Researcher: The target is a RuvB-like helicase from Viridiplantae, the green plants. What stands out at the site is a phenylalanine set among leucines, methionines and alanines, with charged residues around them. Here are the two chains.

Target sequence: MVQILAIRAQVEGITVDEESLAQLGSIGERTSLRHAVQLLTPASLMAQTNGRDAITRGDLDEIDGLFHDAKSSARLLAAQADKYIS

Starting binder: NNSAESGAERIKREMVEDMKEFLPLLKAMALYYKLKRARSGKPFSARDRLKLRRALKMSRAIRKFFARVSDDPQDVEDADEVIAILEKLLAQ

The two are predicted to dock like this:
């Protein structure tokens, strides 16, 4: 899994240190390869906003947490909408 | 390579599509927190404000990315909508 993620990062032109790559592999094993790949782009954008060209472990933690919060919010919002629409 | 099918151009298109998938989730988050505050009648906690600031920072990064690389002006407009909701929530 880590090897596939490293190749994908290189193809996308994204720099990822070894610690961040290992963390991303762990996330992928816990969830899926597709989810881990999806974190690369937003993590790289976050690193650029912070003045860096390399993704760090902190960037991945921040994006992973944001994904979880956003997905949870979408589920809760949909549940509220169904209740009021019905 | 300057062709329309260059690997670099394909990668940019895929990155745009990934962010177009993420942005609606950020919008749903903004709308959920708006509802949560309206229902409770209480100000956001420090933890909730931090989460909203992170969502705003990400939405601004996505907007900047779309402005650089997206051929569809709707993408920037969609990002601006999410930014506006988040800014209003955090101003209160």
């Amino acid at each position: 899994m880590v090897q596939i993620l490293a190749i994908r990062a290189q193809v996308e032109g994204i720099t990822v240190d070894e610690e961040s790559l290992a963390q991303l592999g762990s996330i992928g094993e816990r969830t899926s390869l597709r989810h881990a790949v999806q974190l690369l782009t937003p993590a790289s954008l976050m690193a650029q906003t912070n003045g860096r060209d390399a993704i760090t472990r902190g960037d991945l933690d921040e994006i992973d947490g944001l994904f979880h919060d956003a997905k949870s919010s979408a589920r809760l919002l949909a549940a509220q909408a169904d209740k009021y629409i019905s | 390579n300057n062709s329309a099918e260059s690997g670099a151009e394909r990668i940019k298109r895929e990155m745009v599509e990934d962010m177009k998938e993420f942005l609606p989730l950020l919008k749903a988050m903004a709308l959920y927190y708006k509802l949560k505050r309206a229902r409770s009648g209480k100000p956001f906690s420090a933890r909730d404000r931090l989460k909203l600031r992170r969502a705003l920072k990400m939405s601004r990064a996505i907007r900047k990315f779309f402005a650089r690389v997206s051929d569809d002006p709707q993408d920037v407009e969609d990002a601006d909508e999410v930014i506006a909701i988040l800014e209003k929530l955090l101003a209160q």

Modeller: That phenylalanine is the target's Phe67. In the starting design, binder residues Phe22 and Leu25 on helix 1 pack against it. Helix 2 covers the neighbouring patch of Pro42, Leu45, Met46 and Leu66, while salt bridges to Arg8, Arg34, Glu62 and Asp69 lie around the greasy middle. Structures and binding effects alike are computed, not measured, and could be mistaken.

Researcher: The first candidate is Ala55Tyr + Met58Asp, both on helix 2. Ala55 only grazes the target's Leu66, while Met58 packs on Pro42, Leu45, Met46 and Leu66. I'm worried the pair might wreck binding. Should I be?

Modeller: Yes, binding is predicted to worsen by a large margin, so the starting design remains the working design. The model no longer places either new side chain reliably, so there are no contacts to compare. A likely reason is that Asp58 puts a charge against a greasy patch, but bulky Tyr55 could be just as much to blame.

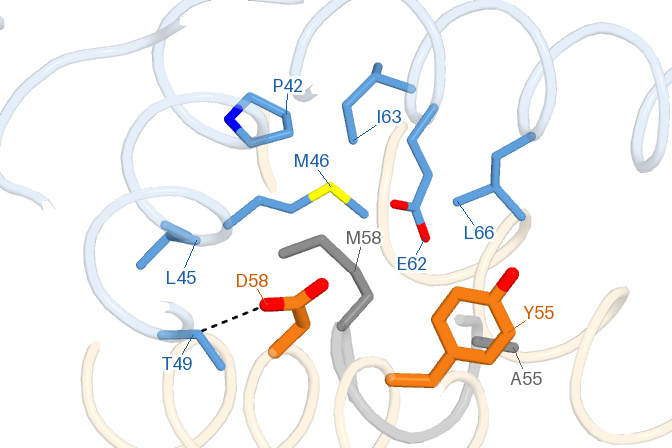
Close-up of Met58Asp and Ala55Tyr, with the old side chains in gray, the new ones in orange and target residues Pro42, Leu45, Met46, Thr49, Glu62, Ile63 and Leu66 in blue. Throughout, dashed lines are the polar contacts of just the one model drawn; the discussion ignores those that don't recur across predictions.

Researcher: Next, on helix 1, Tyr32Asp + Arg39Gln. Tyr32 packs on the target's Ser73, Leu76 and Leu77, and Arg39 hydrogen-bonds to Gln80. Is it correct to say that this variant outperforms the working design in binding the target?

Modeller: Incorrect; predicted performance is on par, and the working design is kept. Asp32 hydrogen-bonds to Ser73 and still packs on Ser73 and Leu77, while Gln39 makes no lasting contact. The new polar contact may offset some of the lost packing, though the pair can't be separated.

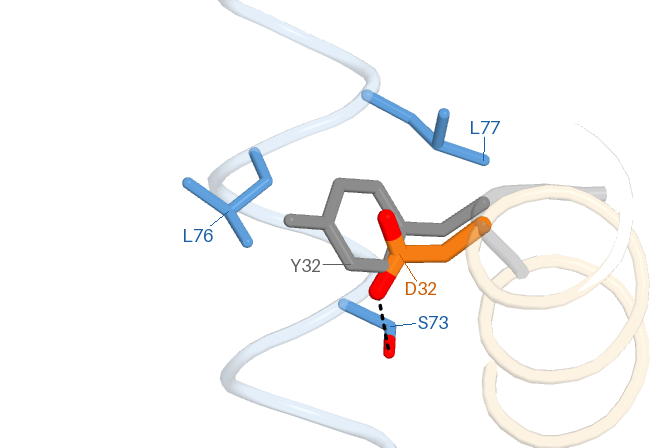
Close-up of Tyr32Asp beside target residues Ser73, Leu76 and Leu77.

Researcher: Met19Gln is a single mutation on helix 1. Met19 packs on the target's Thr41, Pro42 and Leu45. Is it an upgrade over the working design for binding?

Modeller: No, it's predicted to be a sideways move, and Met19 stays. Gln19 keeps Thr41 and Pro42 but loses Leu45. Glutamine is about as long as methionine, which may be why most of the contact survives the change in polarity.

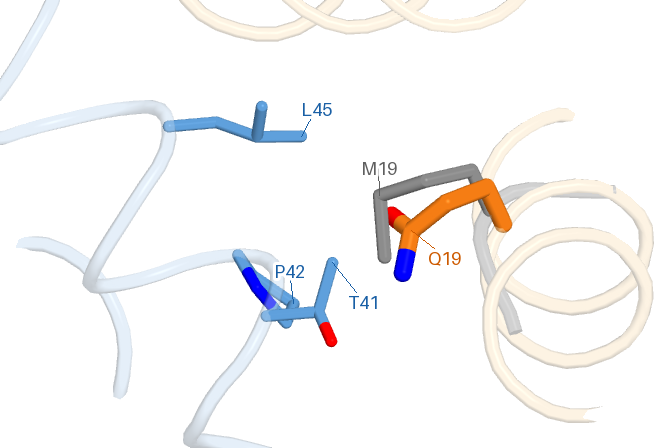
Close-up of Met19Gln beside target residues Thr41, Pro42 and Leu45.

Researcher: Now Ala4Gly + Met15Arg + Arg54Lys. Ala4 is in a loop away from the target. Met15, on helix 1, packs on Thr41, and Arg54, on helix 2, packs on Glu62 and forms a salt bridge with it. Does this weaken the interaction between the binder and the target?

Modeller: No, the interaction is predicted to tighten, and all three mutations are carried forward. Arg15 packs on Glu12 and Thr41 and hydrogen-bonds to Thr41. Lys54 still packs on Glu62, without a modelled salt bridge, and Gly4 touches nothing. A positive side chain near Glu12 is a plausible source of the gain, but the three arrive together and none can be credited alone.

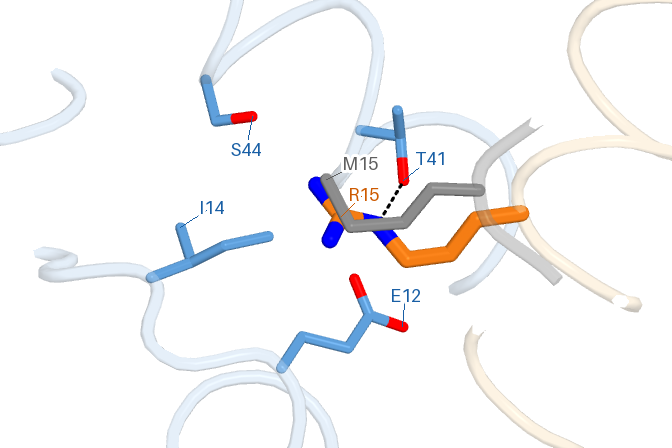
Close-up of Met15Arg beside target residues Glu12, Ile14, Thr41 and Ser44.

Researcher: The next candidate is Glu14Ser + Ala28Asn + Ala61Val. Glu14 forms a salt bridge with the target's Arg8, Ala28 packs on Ala74, and Ala61, on helix 2, lies just within reach of Leu45 and Thr49. Could I trouble you to assess whether this turns the working design into a better or a worse binder?

Modeller: A worse binder, by prediction, so all three are dropped. Ser14 keeps only a hydrogen bond to Arg8, Asn28 still packs on Ala74, and Val61 packs on Leu45. Elsewhere, Leu31 loses Leu77 and Lys57 loses Thr49. Giving up the negative charge opposite Arg8 may contribute, though the trial doesn't isolate it.

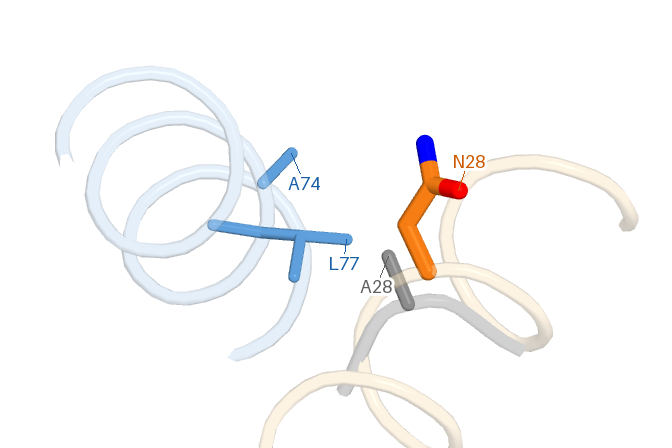
Close-up of Ala28Asn beside target residues Ala74 and Leu77.

Researcher: Leu25Gln + Ala55Met goes back to Phe67. In the working design Leu25 packs on Phe67, Ala70 and Lys71, while Ala55 just brushes Leu66. Can you tell me whether the pair improves or worsens binding to the target?

Modeller: It worsens it, with a large predicted drop, and the working design is unchanged. Gln25 keeps only Ala70, Met55 gains no real packing for its extra size, and Lys54 loses Glu62. A polar side chain is probably a poor partner for Phe67, but Met55 may share the blame.

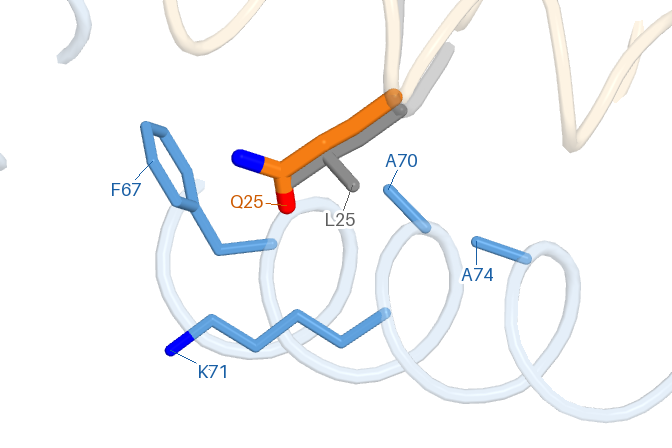
Close-up of Leu25Gln beside target residues Phe67, Ala70, Lys71 and Ala74.

Researcher: Here is a candidate that changes three charged positions: Arg15Glu + Glu21Lys + Lys57Arg. Arg15 contacts Glu12 and Thr41, Glu21 hydrogen-bonds to Gln38, and Lys57 packs on Met46 and Thr49 and hydrogen-bonds to Asn50. I'm worried it might wreck binding. Should I be?

Modeller: Yes, binding is predicted to worsen, though not drastically, and none of the three is kept. Glu15 still packs on Glu12 and Thr41, but now sets like charge beside Glu12. Lys21 has no steady contact, and Arg57 turns to a salt bridge with Glu62. The reversed charge at 15 probably hurts, with an unknown share from the other two.

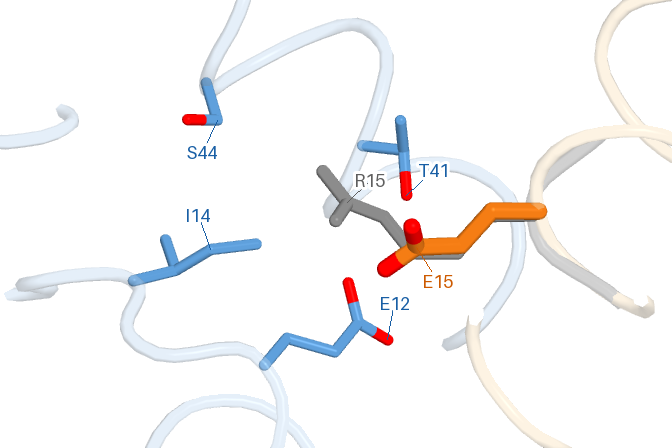
Close-up of Arg15Glu beside target residues Glu12, Ile14, Thr41 and Ser44.

Researcher: Then Leu25Ile + Lys51Pro + Ala55Phe. Leu25 still covers Phe67, Ala70 and Lys71, Lys51 packs on Asp69 and pairs with its charge, and Ala55 only skims Leu66. Is it correct to say that this variant outperforms the working design in binding the target?

Modeller: Incorrect; it is predicted to underperform badly, and the working design stands. None of the three new side chains can be placed with confidence. Proline tends to disrupt a helix and also removes the charge facing Asp69, so Pro51 is a reasonable suspect, but so is bulky Phe55.

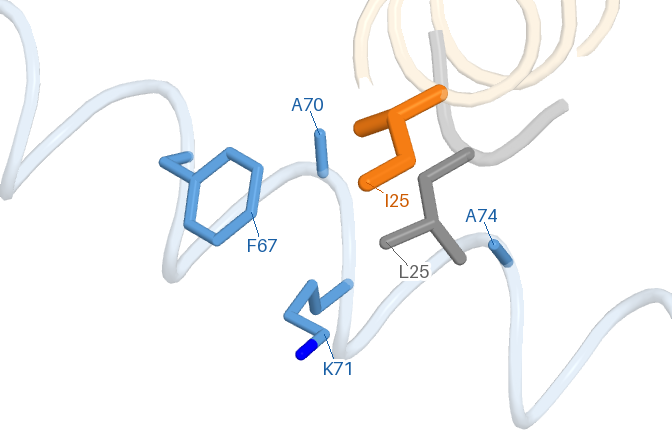
Close-up of Leu25Ile beside target residues Phe67, Ala70, Lys71 and Ala74.

Researcher: Phe22Leu is a single mutation on helix 1. Phe22 packs on the target's Pro42, Leu66 and Phe67. Is it an upgrade over the working design for binding?

Modeller: Yes, it's a predicted upgrade, and Leu22 joins the working design. Leu22 keeps Pro42 and Phe67 but gives up Leu66. Around it, Leu26 and Met58 now pack on Phe67, and Met58 also reaches Ile63, while Leu25 loses Phe67 and Leu31 loses Leu77. The smaller side chain may let its neighbours share Phe67.

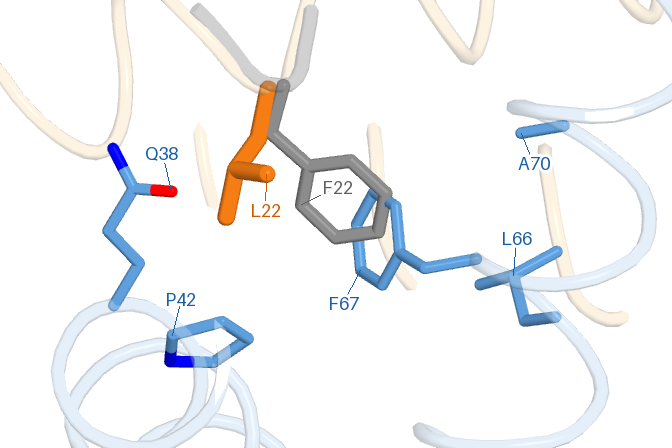
Close-up of Phe22Leu beside target residues Gln38, Pro42, Leu66, Phe67 and Ala70.

Researcher: Phe65Pro changes the other helix. Phe65 packs on the target's Thr41 and Leu45. Does it weaken the interaction between the binder and the target?

Modeller: Yes, it is predicted to weaken the interaction severely, and Phe65 is retained. Pro65 has no steady contact with the target, and Leu26 and Met58 both lose Phe67. New contacts elsewhere, including a Lys57 salt bridge with Glu62, don't make up for it. The likely cause is the lost aromatic ring, a proline-disturbed helix, or both.

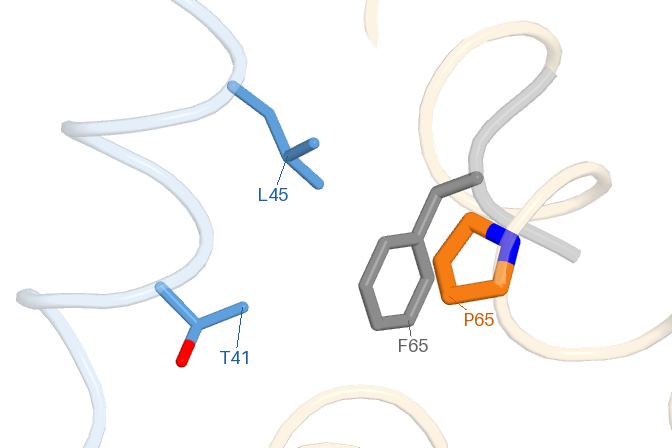
Close-up of Phe65Pro beside target residues Thr41 and Leu45.

Researcher: Tyr32Lys returns to the tyrosine that packs on Ser73, Leu76 and Leu77, this time with no other mutation. Could I trouble you to assess whether it makes a better or a worse binder?

Modeller: Neither; it is expected to stay comparable, so Tyr32 remains. Lys32 hydrogen-bonds to Ser73 and packs on Ser73 and Leu76, losing Leu77. As with Asp32, a polar contact with Ser73 may compensate for reduced packing.

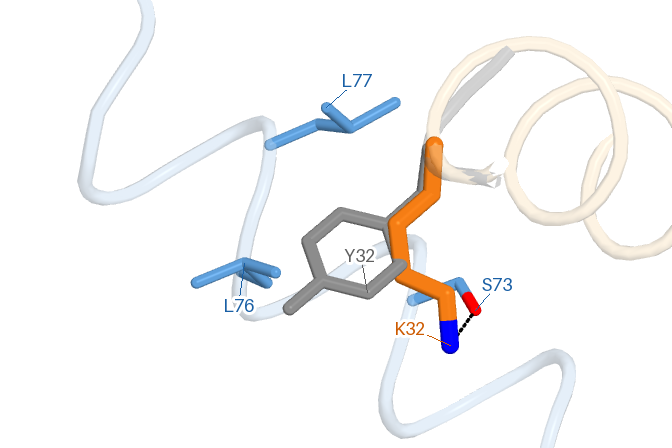
Close-up of Tyr32Lys beside target residues Ser73, Leu76 and Leu77.

Researcher: Ala61Leu + Leu86His pairs a helix 2 position with one on helix 3. Ala61 comes only marginally close to Leu45 and Thr49, and Leu86 doesn't touch the target. Can you tell me whether the pair improves or worsens binding to the target?

Modeller: It improves it, according to the prediction, and both mutations are carried forward. Leu61 packs on Leu45, while His86 makes no contact. Tyr33 also gains a hydrogen bond to Asp69, although Lys51 no longer packs there. Better greasy contact with Leu45 is a sensible explanation, but His86 can't be ruled out as a contributor.

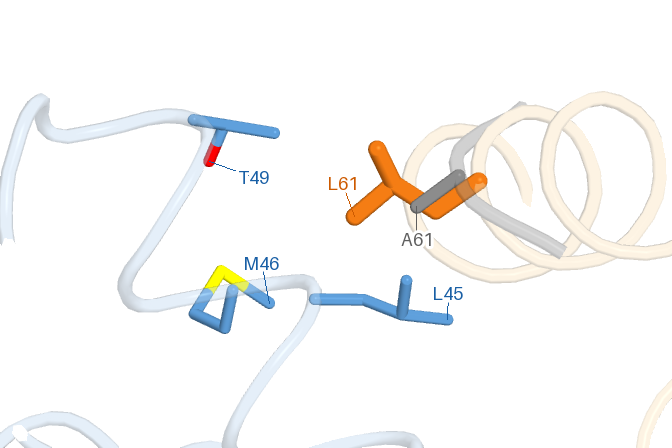
Close-up of Ala61Leu beside target residues Leu45, Met46 and Thr49.

Researcher: Ala55Glu takes position 55 by itself. The alanine has only slight contact with Leu66. I'm worried it might wreck binding. Should I be?

Modeller: Yes, binding is predicted to worsen greatly, and Ala55 stays. Glu55 has the same slight contact with Leu66, but Met29 loses Leu66 and Tyr33 loses its hydrogen bond to Asp69. Those changes look too small to explain the size of the drop. A larger, charged side chain beside a greasy residue is a plausible cause.

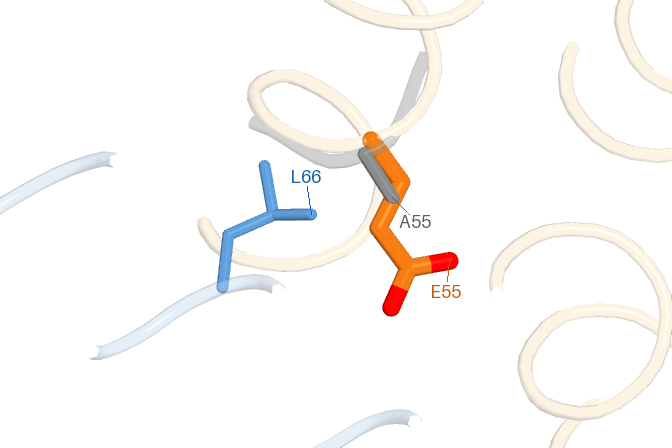
Close-up of Ala55Glu beside target residue Leu66.

Researcher: Leu31Val trims a helix 1 side chain that packs on Leu77. Is it correct to say that this variant outperforms the working design in binding the target?

Modeller: Incorrect; performance is predicted to be on par, and Leu31 is kept. Val31 still packs on Leu77, although Leu35 loses Gln80. Both side chains are greasy, which probably explains the small effect.

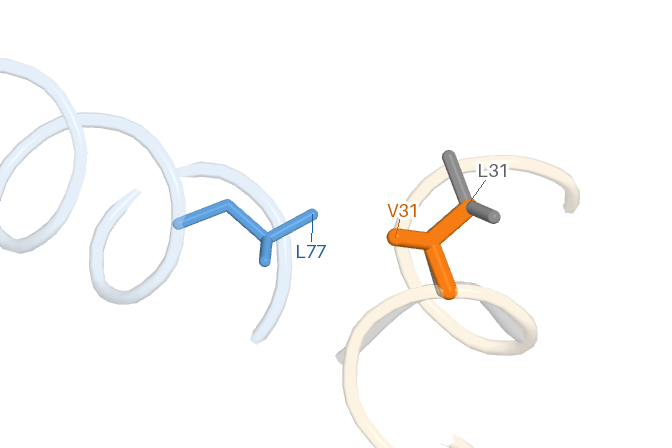
Close-up of Leu31Val beside target residue Leu77.

Researcher: Tyr33Ser + Lys57Gly removes two larger side chains. Tyr33 packs on Asp69 and hydrogen-bonds to it, and Lys57 packs on Met46. Is the pair an upgrade over the working design for binding?

Modeller: No, it's a predicted downgrade, and neither mutation is adopted. Ser33 and Gly57 both lack steady contact with the target. Met29 picks up Asp69 and Lys54 gains a salt bridge with Glu62, yet the balance is still negative. Losing reach at both positions is the likely reason, with no way to divide the cost.

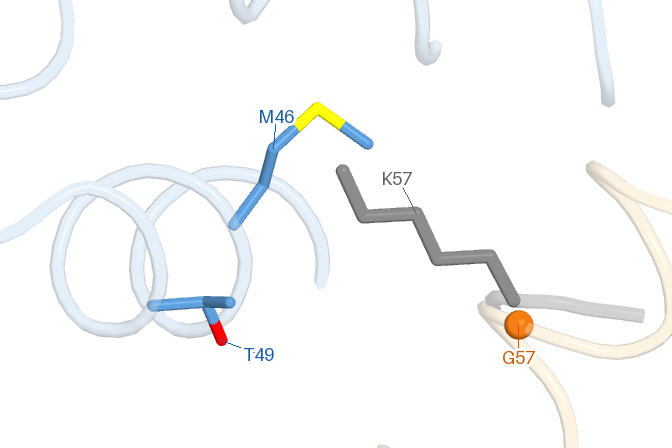
Close-up of Lys57Gly beside target residues Met46 and Thr49.

Researcher: Asp18Asn + Leu26Thr + Leu61Met comes next. Asp18 packs on Gln38 but sits near the like charge of Glu12, Leu26 packs on Leu66 and Phe67, and Leu61 packs on Leu45. Does this weaken the interaction between the binder and the target?

Modeller: Yes, by a large predicted margin, so the working design keeps all three original residues. Asn18 still packs on Gln38, and Met61 even adds Met46 and Thr49 to Leu45. Thr26, however, has only a faint contact with Ala70. The loss of greasy cover over Leu66 and Phe67 is the likeliest reason, though it isn't tested alone.

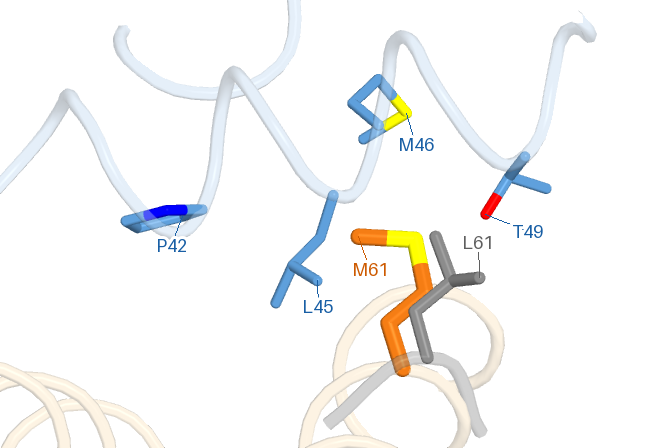
Close-up of Leu61Met beside target residues Pro42, Leu45, Met46 and Thr49.

Researcher: Met19His + Glu21Gln alters two helix 1 positions. Met19 packs on Thr41 and Pro42, and Glu21 forms a salt bridge with Arg34 and a hydrogen bond to Gln38. Could I trouble you to assess whether this makes a better or a worse binder?

Modeller: A much worse binder, by prediction, and the working design is left alone. His19 keeps Thr41 and Pro42. Gln21 keeps Gln38 but loses the salt bridge, even though Asp18 forms one with Arg34. Losing the charge at 21 may matter, but the contacts don't fully account for so large a drop, and His19 may contribute.

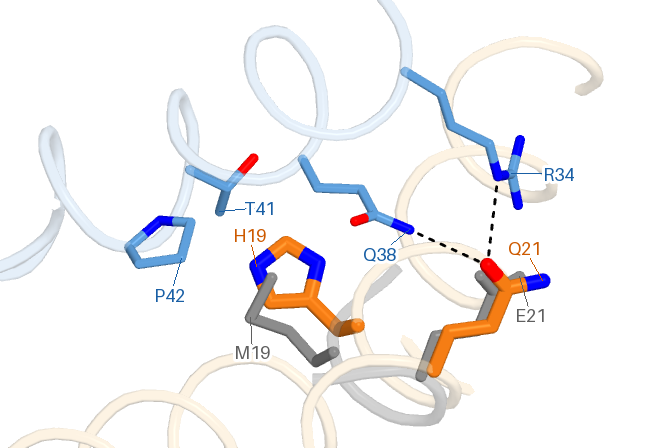
Close-up of Met19His and Glu21Gln beside target residues Arg34, Gln38, Thr41 and Pro42.

Researcher: So which design is the overall best?

Modeller: The working design after Ala61Leu + Leu86His. It carries Ala4Gly, Met15Arg, Phe22Leu, Arg54Lys, Ala61Leu and Leu86His, and is predicted to bind far better than the starting design.

Final binder: NNSGESGAERIKRERVEDMKELLPLLKAMALYYKLKRARSGKPFSARDRLKLRKALKMSRLIRKFFARVSDDPQDVEDADEVIAIHEKLLAQ

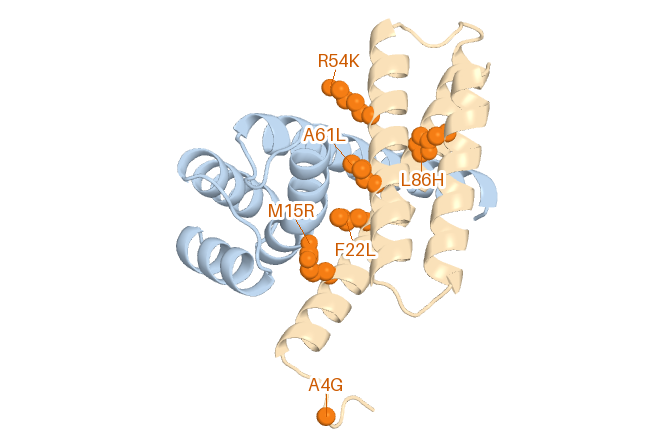
The whole final complex, with the target in pale blue, the binder in pale orange and the side chains that differ from the start as orange spheres.

Researcher: What does this target want from a binder?

Modeller: The predictions favor a greasy core with charges matched around it. Over Pro42, Leu66 and Phe67, they favor leucine at binder position 22, where it beats phenylalanine in a direct comparison. Leu25, Leu26 and Met58 look worth keeping greasy, though their replacements were only tried alongside other mutations. Near Leu45, Phe65 should stay and proline should be avoided; leucine at 61 looks favorable, with its share of the gain unproven.

Researcher: And the remaining positions?

Modeller: Keep position 55 small. Glutamate there is predicted to be very harmful by itself, and the candidates with tyrosine, methionine or phenylalanine all fall far behind too, though in company. Around the rim, the predictions lean towards a negative residue at 14 facing Arg8, a positive one at 15 near Glu12, and Glu21 facing Arg34, all with the doubt that comes from combined mutations. Tyr33 beside Asp69 and Lys57 beside Met46 also seem better kept than cut back together. There is more freedom at 32, where lysine matches tyrosine, at 31, where valine matches leucine, and at 19, where glutamine matches methionine; that last tolerance shouldn't be assumed to extend to histidine.